Substitutions in an antibody Fv modelled against TusA

The target is the sulfur carrier protein TusA from Gammaproteobacteria.

Target sequence: MCKRADVVVDAKGLRCPEPLMLIRNKMLDMSAGQVIKVVATDPSTSWDFPNFCRFLNHELICQEQDEQEYRYWIRKGG

Starting Fv, with VH and VL each numbered sequentially: VH: QVKLVESGGGVVQPGRSLRLSCEASGFTFSSYYMHWVRQAPGKGLEWVAVINDDGGRVYYADSVKGRFTISRDNSKNTVFMQMDSLRAEDTAVYYCHRDGGGGPDSKDYWGQGTLVTVSS VL: DIQMTQSPSTLSASVGDRVTITCRASQSVFNFLAWYQQKAGKAPKLLIYKATNLESGVPSRFSGSGSETDFTLTISSLQPDDVATYYCQQNLVMPITFGQGTKVEIK

Predicted complex (target, then binder):
Amino acid sequence: MCKRADVVVDAKGLRCPEPLMLIRNKMLDMSAGQVIKVVATDPSTSWDFPNFCRFLNHELICQEQDEQEYRYWIRKGG
Amino acid sequence: QVKLVESGGGVVQPGRSLRLSCEASGFTFSSYYMHWVRQAPGKGLEWVAVINDDGGRVYYADSVKGRFTISRDNSKNTVFMQMDSLRAEDTAVYYCHRDGGGGPDSKDYWGQGTLVTVSS
Amino acid sequence: DIQMTQSPSTLSASVGDRVTITCRASQSVFNFLAWYQQKAGKAPKLLIYKATNLESGVPSRFSGSGSETDFTLTISSLQPDDVATYYCQQNLVMPITFGQGTKVEIK
Repeated sequence: MCKRADVVVDAKGLRCPEPLMLIRNKMLDMSAGQVIKVVATDPSTSWDFPNFCRFLNHELICQEQDEQEYRYWIRKGG
Repeated sequence: QVKLVESGGGVVQPGRSLRLSCEASGFTFSSYYMHWVRQAPGKGLEWVAVINDDGGRVYYADSVKGRFTISRDNSKNTVFMQMDSLRAEDTAVYYCHRDGGGGPDSKDYWGQGTLVTVSS
Repeated sequence: DIQMTQSPSTLSASVGDRVTITCRASQSVFNFLAWYQQKAGKAPKLLIYKATNLESGVPSRFSGSGSETDFTLTISSLQPDDVATYYCQQNLVMPITFGQGTKVEIK
């Protein structure tokens, strides 16, 4: 369930606020209900992305993290 | 009606600790992120910390990281801030703040603040 | 960290004047920009959220404009009740940051 994505974005190596800028721009072209997967390395994304979703009414479906990466699956809200 | 009431401020010497509390009423507290924002006398607003709705995530301003701890008890509708190793620079009015995101309504609320004075 | 720079630091105007306060972010904050009003001895009060949206109960003489890095709070006709300090705040990324404030006075 949380592994499926309609769009995949590589934000590795980018730092705040660049990962958010990238996914916001991609999401402008998405339809409501579509899922974007984002791979990031900046630890600030672990707070920034949930906060972004909360304010824009997007659903953070899943997030994963290991020592190298942070991964987020976000469903675009209506 | 939404109310946020801070308490626990006072006058303390540098190096000592204080624990602030903010009691909330009039809304579903467990659905909202809570913040502490401070204001030194005659100065501007400085954001200090945030805690998410279930308390699982927190973030701190660099000026307080490692010294201050934000927490919440949703069964008591209360957010706390434990302030250790206080410095003169921490002297401020401390406000409890409910931001307009994440909950059933989008309204923004502030308490009236509690004064912390750190002096020798 | 995203720095928020307000201009001017102090503003003196007459009742009925159009007042403009600017806020510049060091990096794009999209529209995640709020304006707060703080009267002496009181807690801050939200005026504008998401750069342009008027909070419920705020007089219509207040408006916000701008996006990305450059934002403006406008008071179309200054009233005595508007004597206060105004702060912009970005809430896109942590740490949340405020502008240094703009004190508005009546001549």

All structures and binding outcomes here come from prediction, and none has been measured.

Variant 1. VH V50W lowers predicted affinity relative to the starting design. In CDR-H2, the valine lies against TusA W47, whereas the tryptophan variant cannot be placed reliably on the target. VH Y33 and VH Y59 also touch W47, so there is probably little room for a second indole. The starting Fv remains the working design.

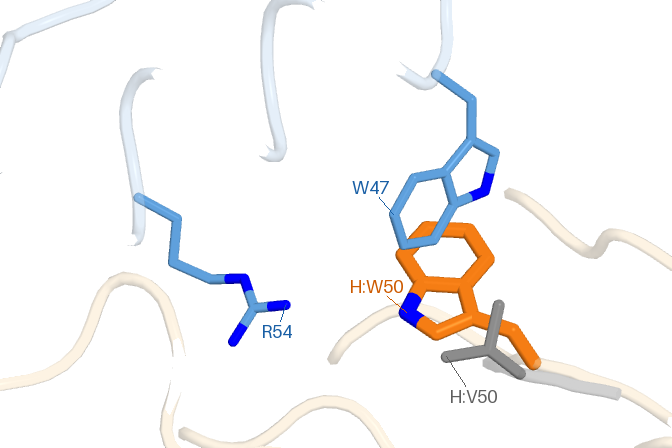
VH V50W, laid onto the earlier design's pose, near TusA W47 and R54, with the old side chain gray, the new one orange and target residues blue. Here and below, any dashes link polar atoms that lie close in one sampled model; some don't hold up in repeat predictions, and the text doesn't count them.

Variant 2. With VL L92H, in CDR-L3, predicted binding is reduced. The leucine makes a hydrophobic contact with L20 on a TusA helix, and with histidine the binding geometry becomes uncertain. A polar, rigid ring may be a poor partner for that aliphatic side chain. Leucine stays.

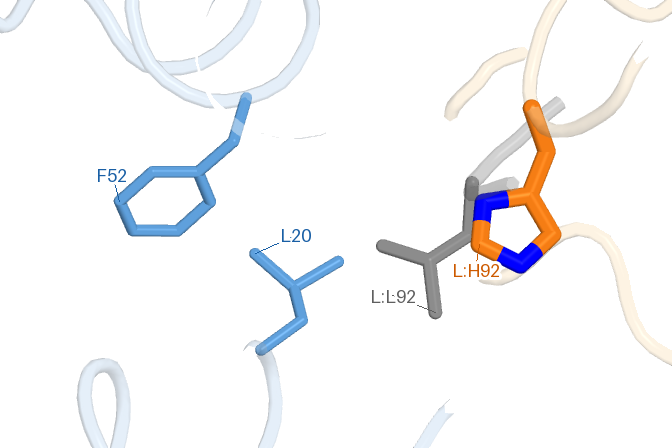
VL L92H beside TusA L20 and F52.

Variant 3. VL V93Y is expected to be a weaker binder. This CDR-L3 valine touches TusA C16, in a loop, and D48, in a helix. The tyrosine variant has no dependable placement, which suggests that the space between them suits a compact side chain. The substitution is dropped.

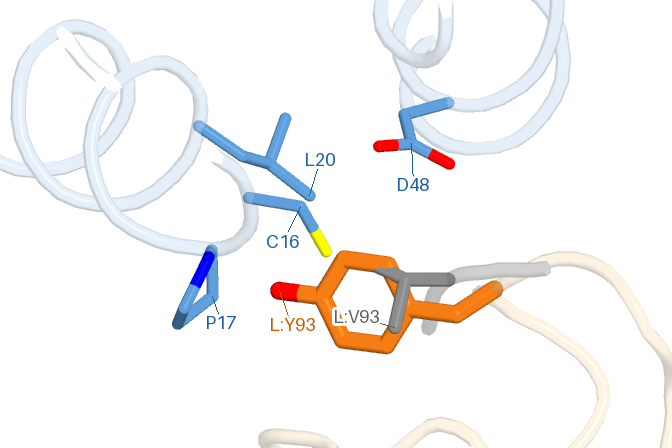
VL V93Y with TusA C16, P17, L20 and D48.

Variant 4. VL N91Q raises predicted affinity. The asparagine in CDR-L3 hydrogen-bonds to TusA N51 through its backbone. Glutamine keeps that bond and also reaches TusA F55, while VL F30 gains a contact with TusA F52. The extra methylene seems to let the side chain meet the aromatic surface without giving up its amide. This variant becomes the working design.

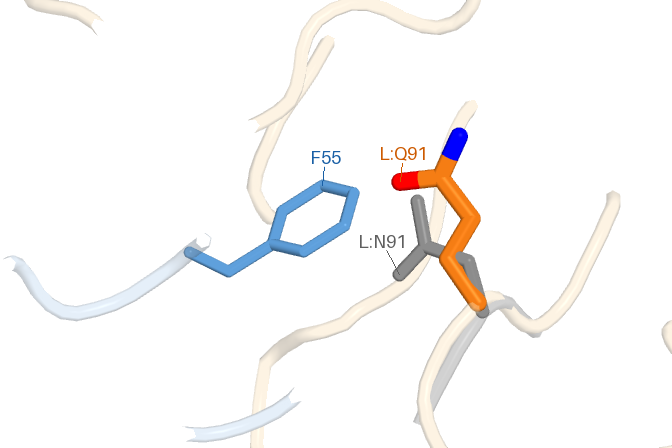
VL N91Q next to TusA F55.

Variant 5. The modelled interface deteriorates with VH G101Y, in CDR-H3. The glycine backbone hydrogen-bonds to TusA R54, and tyrosine trades that bond for simple contact with the same arginine. Glycine can adopt backbone angles that are costly for other residues, which may be what positions the bond here. The working design is unchanged.

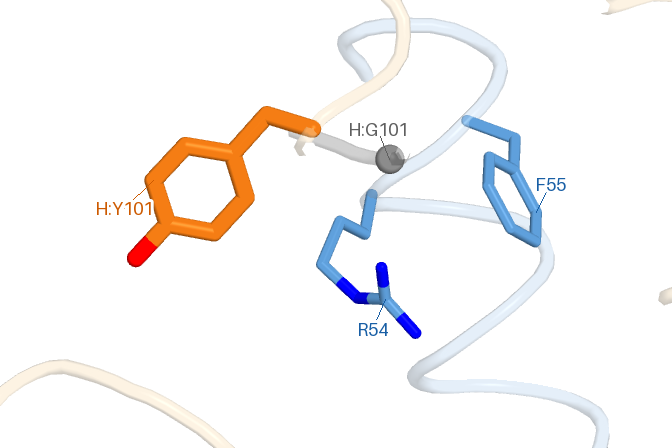
VH G101Y alongside TusA R54 and F55.

Variant 6. VH Y33F is predicted to destabilize the complex greatly. The CDR-H1 tyrosine rests against TusA W47 and R54, and the phenylalanine variant yields no trustworthy arrangement of the two proteins. Only the hydroxyl is removed, so that group appears important. However, no hydrogen bond from it to the target is identified, and the contacts do not explain so large a loss. Tyrosine is kept.

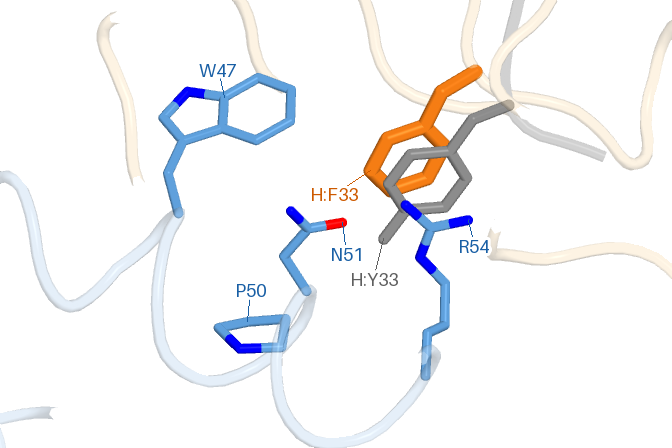
VH Y33F among TusA W47, P50, N51 and R54.

Variant 7. Predicted affinity is lower with VL S28L, in CDR-L1. Serine and leucine both touch TusA M21, so the larger side chain finds no new partner. Meanwhile, VL F30 loses its contact with TusA F52, perhaps because the loop shifts to accommodate the leucine. The working design retains serine.

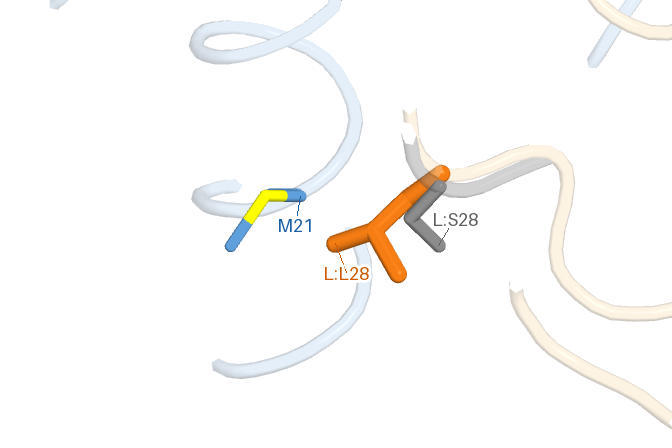
VL S28L beside TusA M21.

Variant 8. VL Q91L reduces predicted binding. Leucine preserves both of glutamine's interactions, the backbone hydrogen bond to TusA N51 and the contact with F55, although VL S28 no longer touches TusA M21. The local contacts do not account for the difference. Since glutamine fares better than both the shorter asparagine and the nonpolar leucine, the position may favor length combined with a polar tip. VL Q91 is carried forward.

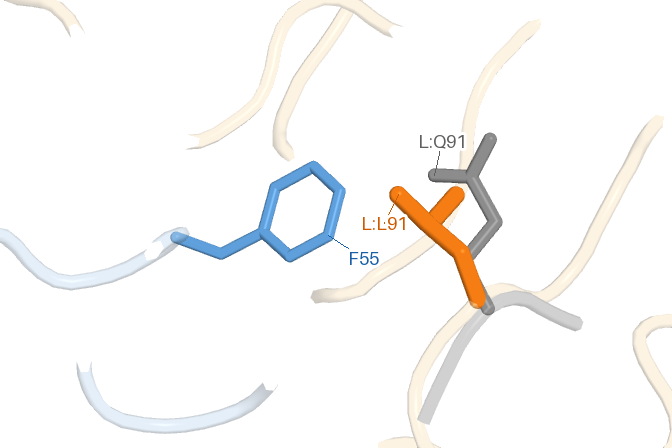
VL Q91L next to TusA F55.

Variant 9. VH Y33A is expected to be a much weaker binder. Alanine removes the ring that meets TusA W47 and R54, and the Fv no longer settles into a clear position. A methyl group presumably cannot bridge those two large side chains, and like phenylalanine it lacks the hydroxyl. The variant is set aside.

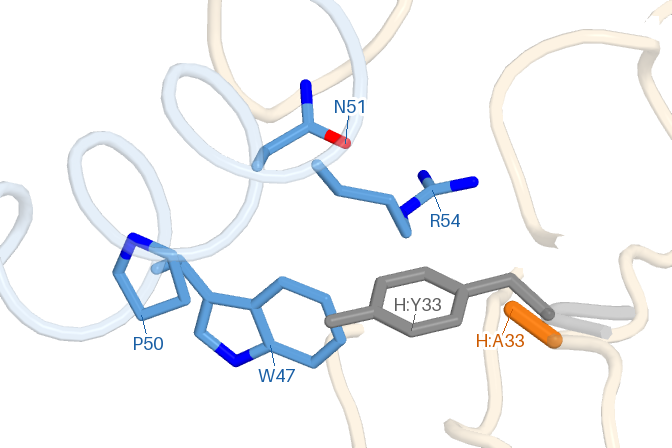
VH Y33A, laid onto the earlier design's pose, with TusA W47, P50, N51 and R54.

Variant 10. With VL L92Y, predicted affinity is much lower. Leucine's fit against TusA L20 gives way to a complex too uncertain to interpret. Together with the histidine result, this suggests that a flat ring bearing a polar group fits here less well than a branched aliphatic side chain. VL L92 remains.

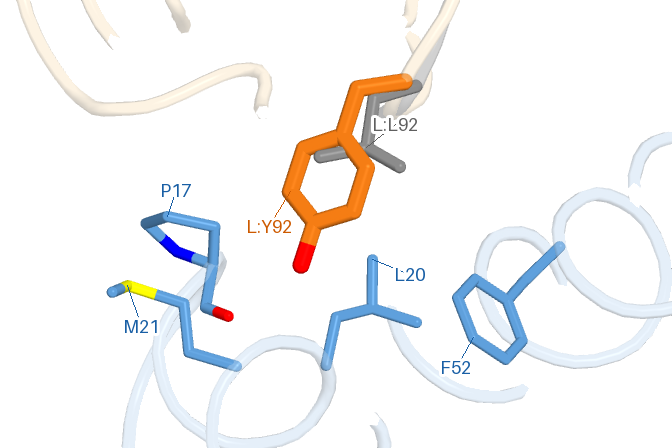
VL L92Y, superposed on the earlier design's pose, near TusA P17, L20, M21 and F52.

Variant 11. VL F30D sharply reduces predicted binding. This CDR-L1 phenylalanine lies against TusA L20, M21, R24 and F52, and with aspartate no reliable binding mode emerges. A carboxylate could in principle pair with R24, but the rest of the patch is hydrophobic. Losing the ring and placing a charge there probably costs more than any such pairing returns. Phenylalanine is retained.

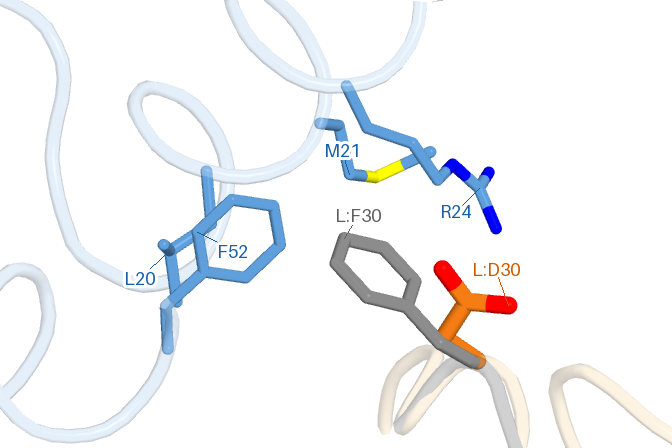
VL F30D, laid onto the earlier design's pose, with TusA L20, M21, R24 and F52.

Variant 12. The modelled interface deteriorates markedly with VH Y59I. The CDR-H2 tyrosine contacts TusA W47, while the isoleucine variant's position on the target is unresolved. Hydrophobicity alone seems insufficient, and the indole may need the reach and flat face of a ring. The working design keeps tyrosine.

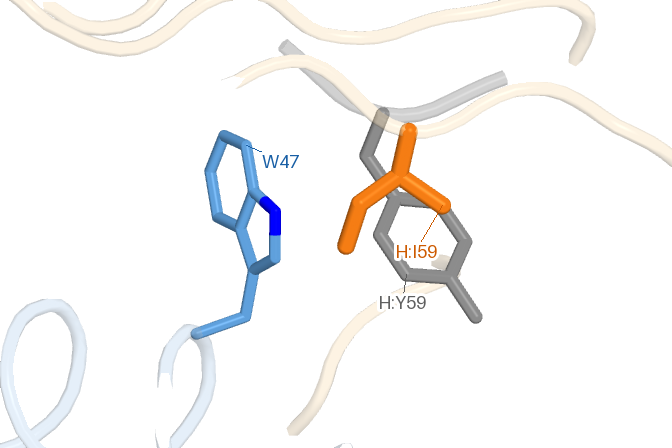
VH Y59I beside TusA W47.

Variant 13. VL L92H, now made in the design carrying VL Q91, is predicted to destabilize the complex substantially. Again leucine contacts TusA L20, and again histidine leaves the docking in doubt. The neighboring glutamine does not make the imidazole acceptable, consistent with a preference for an aliphatic partner for L20. The substitution is discarded.

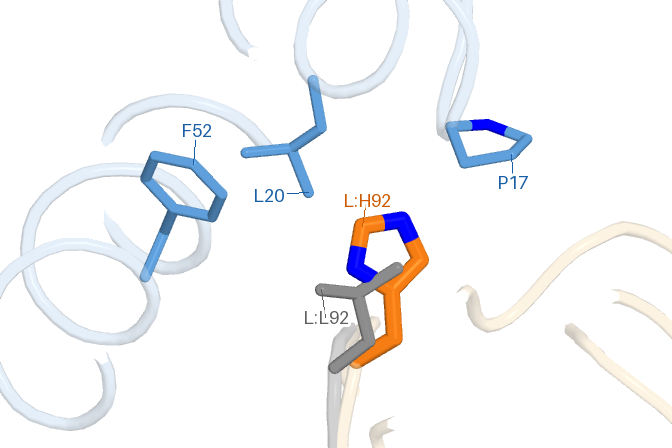
VL L92H, placed on the earlier design's pose, near TusA P17, L20 and F52.

Variant 14. Predicted affinity is far lower with VH Y33I. Where tyrosine spans TusA W47 and R54, isoleucine gives no well-defined complex. Aromatic, small and branched replacements have now all fared badly, so the site seems to need the whole phenol, ring and hydroxyl together. VH Y33 stays.

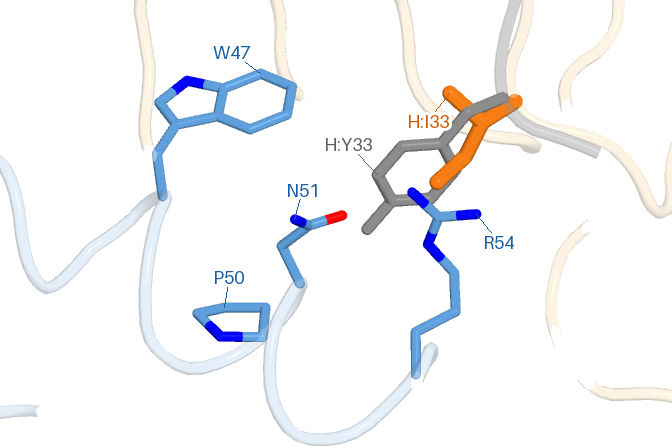
VH Y33I, laid onto the earlier design's pose, among TusA W47, P50, N51 and R54.

Variant 15. VH G101F is expected to bind much more weakly. The working design has the glycine's backbone hydrogen bond to TusA R54, but the phenylalanine variant cannot be positioned with any certainty. As with tyrosine, a bulky side chain probably disturbs the close approach of CDR-H3. The contacts do not show why the penalty is larger here. Glycine is kept.

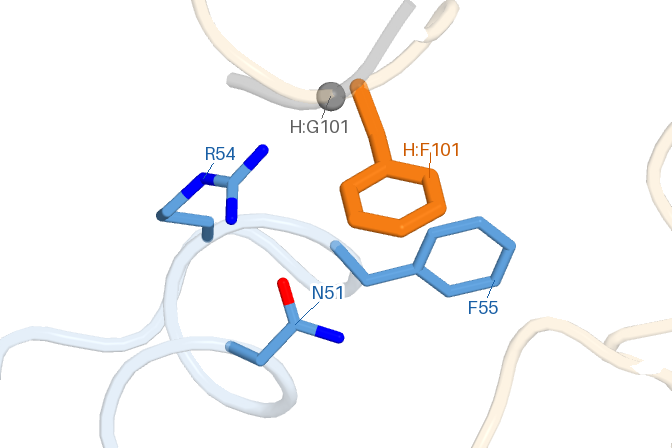
VH G101F with TusA N51, R54 and F55.

Variant 16. VH R57A greatly improves predicted binding. In the working design, this CDR-H2 arginine hydrogen-bonds to the backbone of TusA S46 and touches W47. Alanine gives up the bond and keeps the W47 contact, so the contacts at this position do not explain the gain. Possibly the long, charged side chain crowds the residues around W47, or costs more to order and desolvate than its bond repays. This variant, carrying VH A57 and VL Q91, becomes the working design.

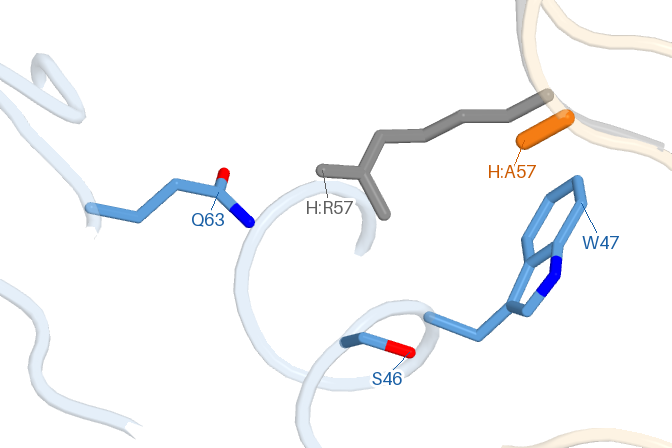
VH R57A near TusA S46, W47 and Q63.

Variant 17. With VH G101R, predicted binding is heavily reduced. Glycine's backbone hydrogen bond to TusA R54 disappears, and the arginine only grazes R54 and F55. VH G102 also loses its main-chain bond with R54, and VH D99 loses contact with F55. A backbone hydrogen bond gained between VL M94 and TusA D48 does not compensate. Charge repulsion from R54 may contribute, but the neutral replacements also fare poorly, which points to the loss of glycine itself. The working design stands.

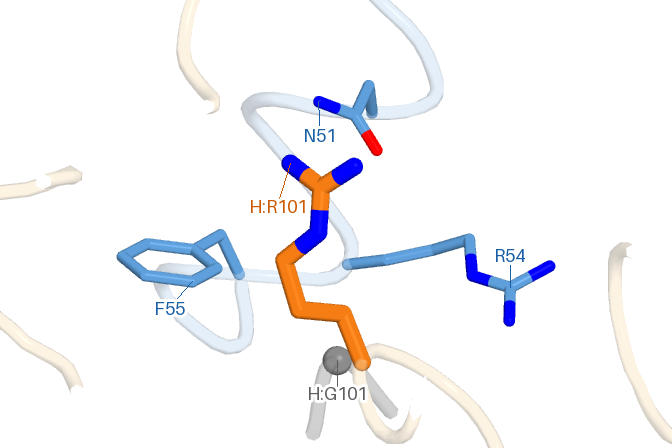
VH G101R alongside TusA N51, R54 and F55.

Variant 18. VH G102V makes the modelled interface much worse. This CDR-H3 glycine forms a backbone-to-backbone hydrogen bond with TusA R54, which valine replaces with nonpolar contact against R54 and F55. The bond from VH G101 to R54 and the contact of VH D99 with F55 are lost too, although VL M94 gains the backbone bond to TusA D48. A β-branched residue probably restricts the loop conformation that both glycine bonds depend on. The substitution is not adopted.

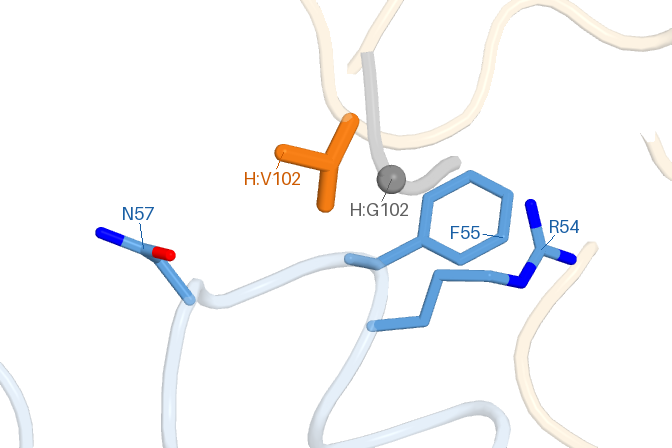
VH G102V with TusA R54, F55 and N57.

The best design overall is variant 16, which combines VL N91Q and VH R57A. Its predicted affinity is much higher than that of the starting Fv, and its interface is modelled with moderate confidence.

Final sequence: VH: QVKLVESGGGVVQPGRSLRLSCEASGFTFSSYYMHWVRQAPGKGLEWVAVINDDGGAVYYADSVKGRFTISRDNSKNTVFMQMDSLRAEDTAVYYCHRDGGGGPDSKDYWGQGTLVTVSS VL: DIQMTQSPSTLSASVGDRVTITCRASQSVFNFLAWYQQKAGKAPKLLIYKATNLESGVPSRFSGSGSETDFTLTISSLQPDDVATYYCQQQLVMPITFGQGTKVEIK

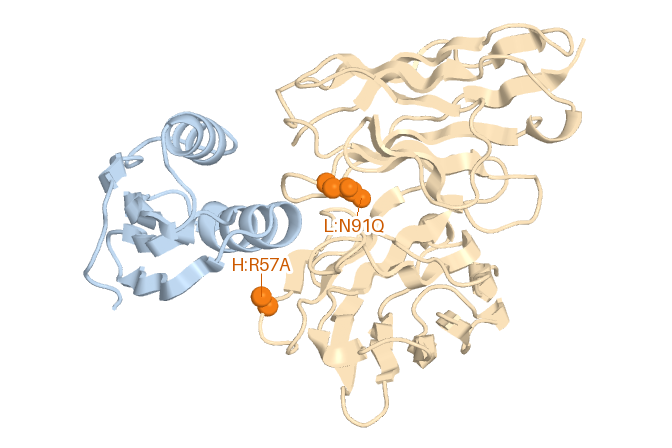
The whole final complex, with TusA pale blue, the Fv pale orange and the side chains that differ from the start as orange spheres.

On the VH side, the predictions favor a close fit around TusA W47 and R54. W47 is met by tyrosines at VH 33 and 59 and compact side chains at VH 50 and 57, with VL M94 also contributing. R54 lies against VH Y33, forms a salt bridge with VH D99 and hydrogen-bonds to the backbones of VH G101 and G102. Both positions appear to need glycine.

On the VL side, they favor hydrophobic cover for the helical surface of TusA, with phenylalanine at VL 30 against L20, M21, R24 and F52, leucine at VL 92 against L20, and a compact valine at VL 93 beside C16. Glutamine is preferred at VL 91, where it reaches F55 while its backbone bonds to N51. The final model also places VL F32 against TusA F52, F55 and L56, VL Q27 against P17, VL K50 in a hydrogen bond with the F55 backbone, and framework VL E68 in a salt bridge with R24. No variant tests those positions or VH D99 and VL M94.

The predictions disfavor added bulk at VH 50, 101 and 102 or VL 28 and 93, polar rings at VL 92, aspartate at VL 30, and the loss of either VH tyrosine that meets W47. They also suggest judging each hydrogen bond in context, since the backbone bonds from CDR-H3 to TusA R54 appear worth protecting, while the design fares far better without the arginine that bonds to TusA S46.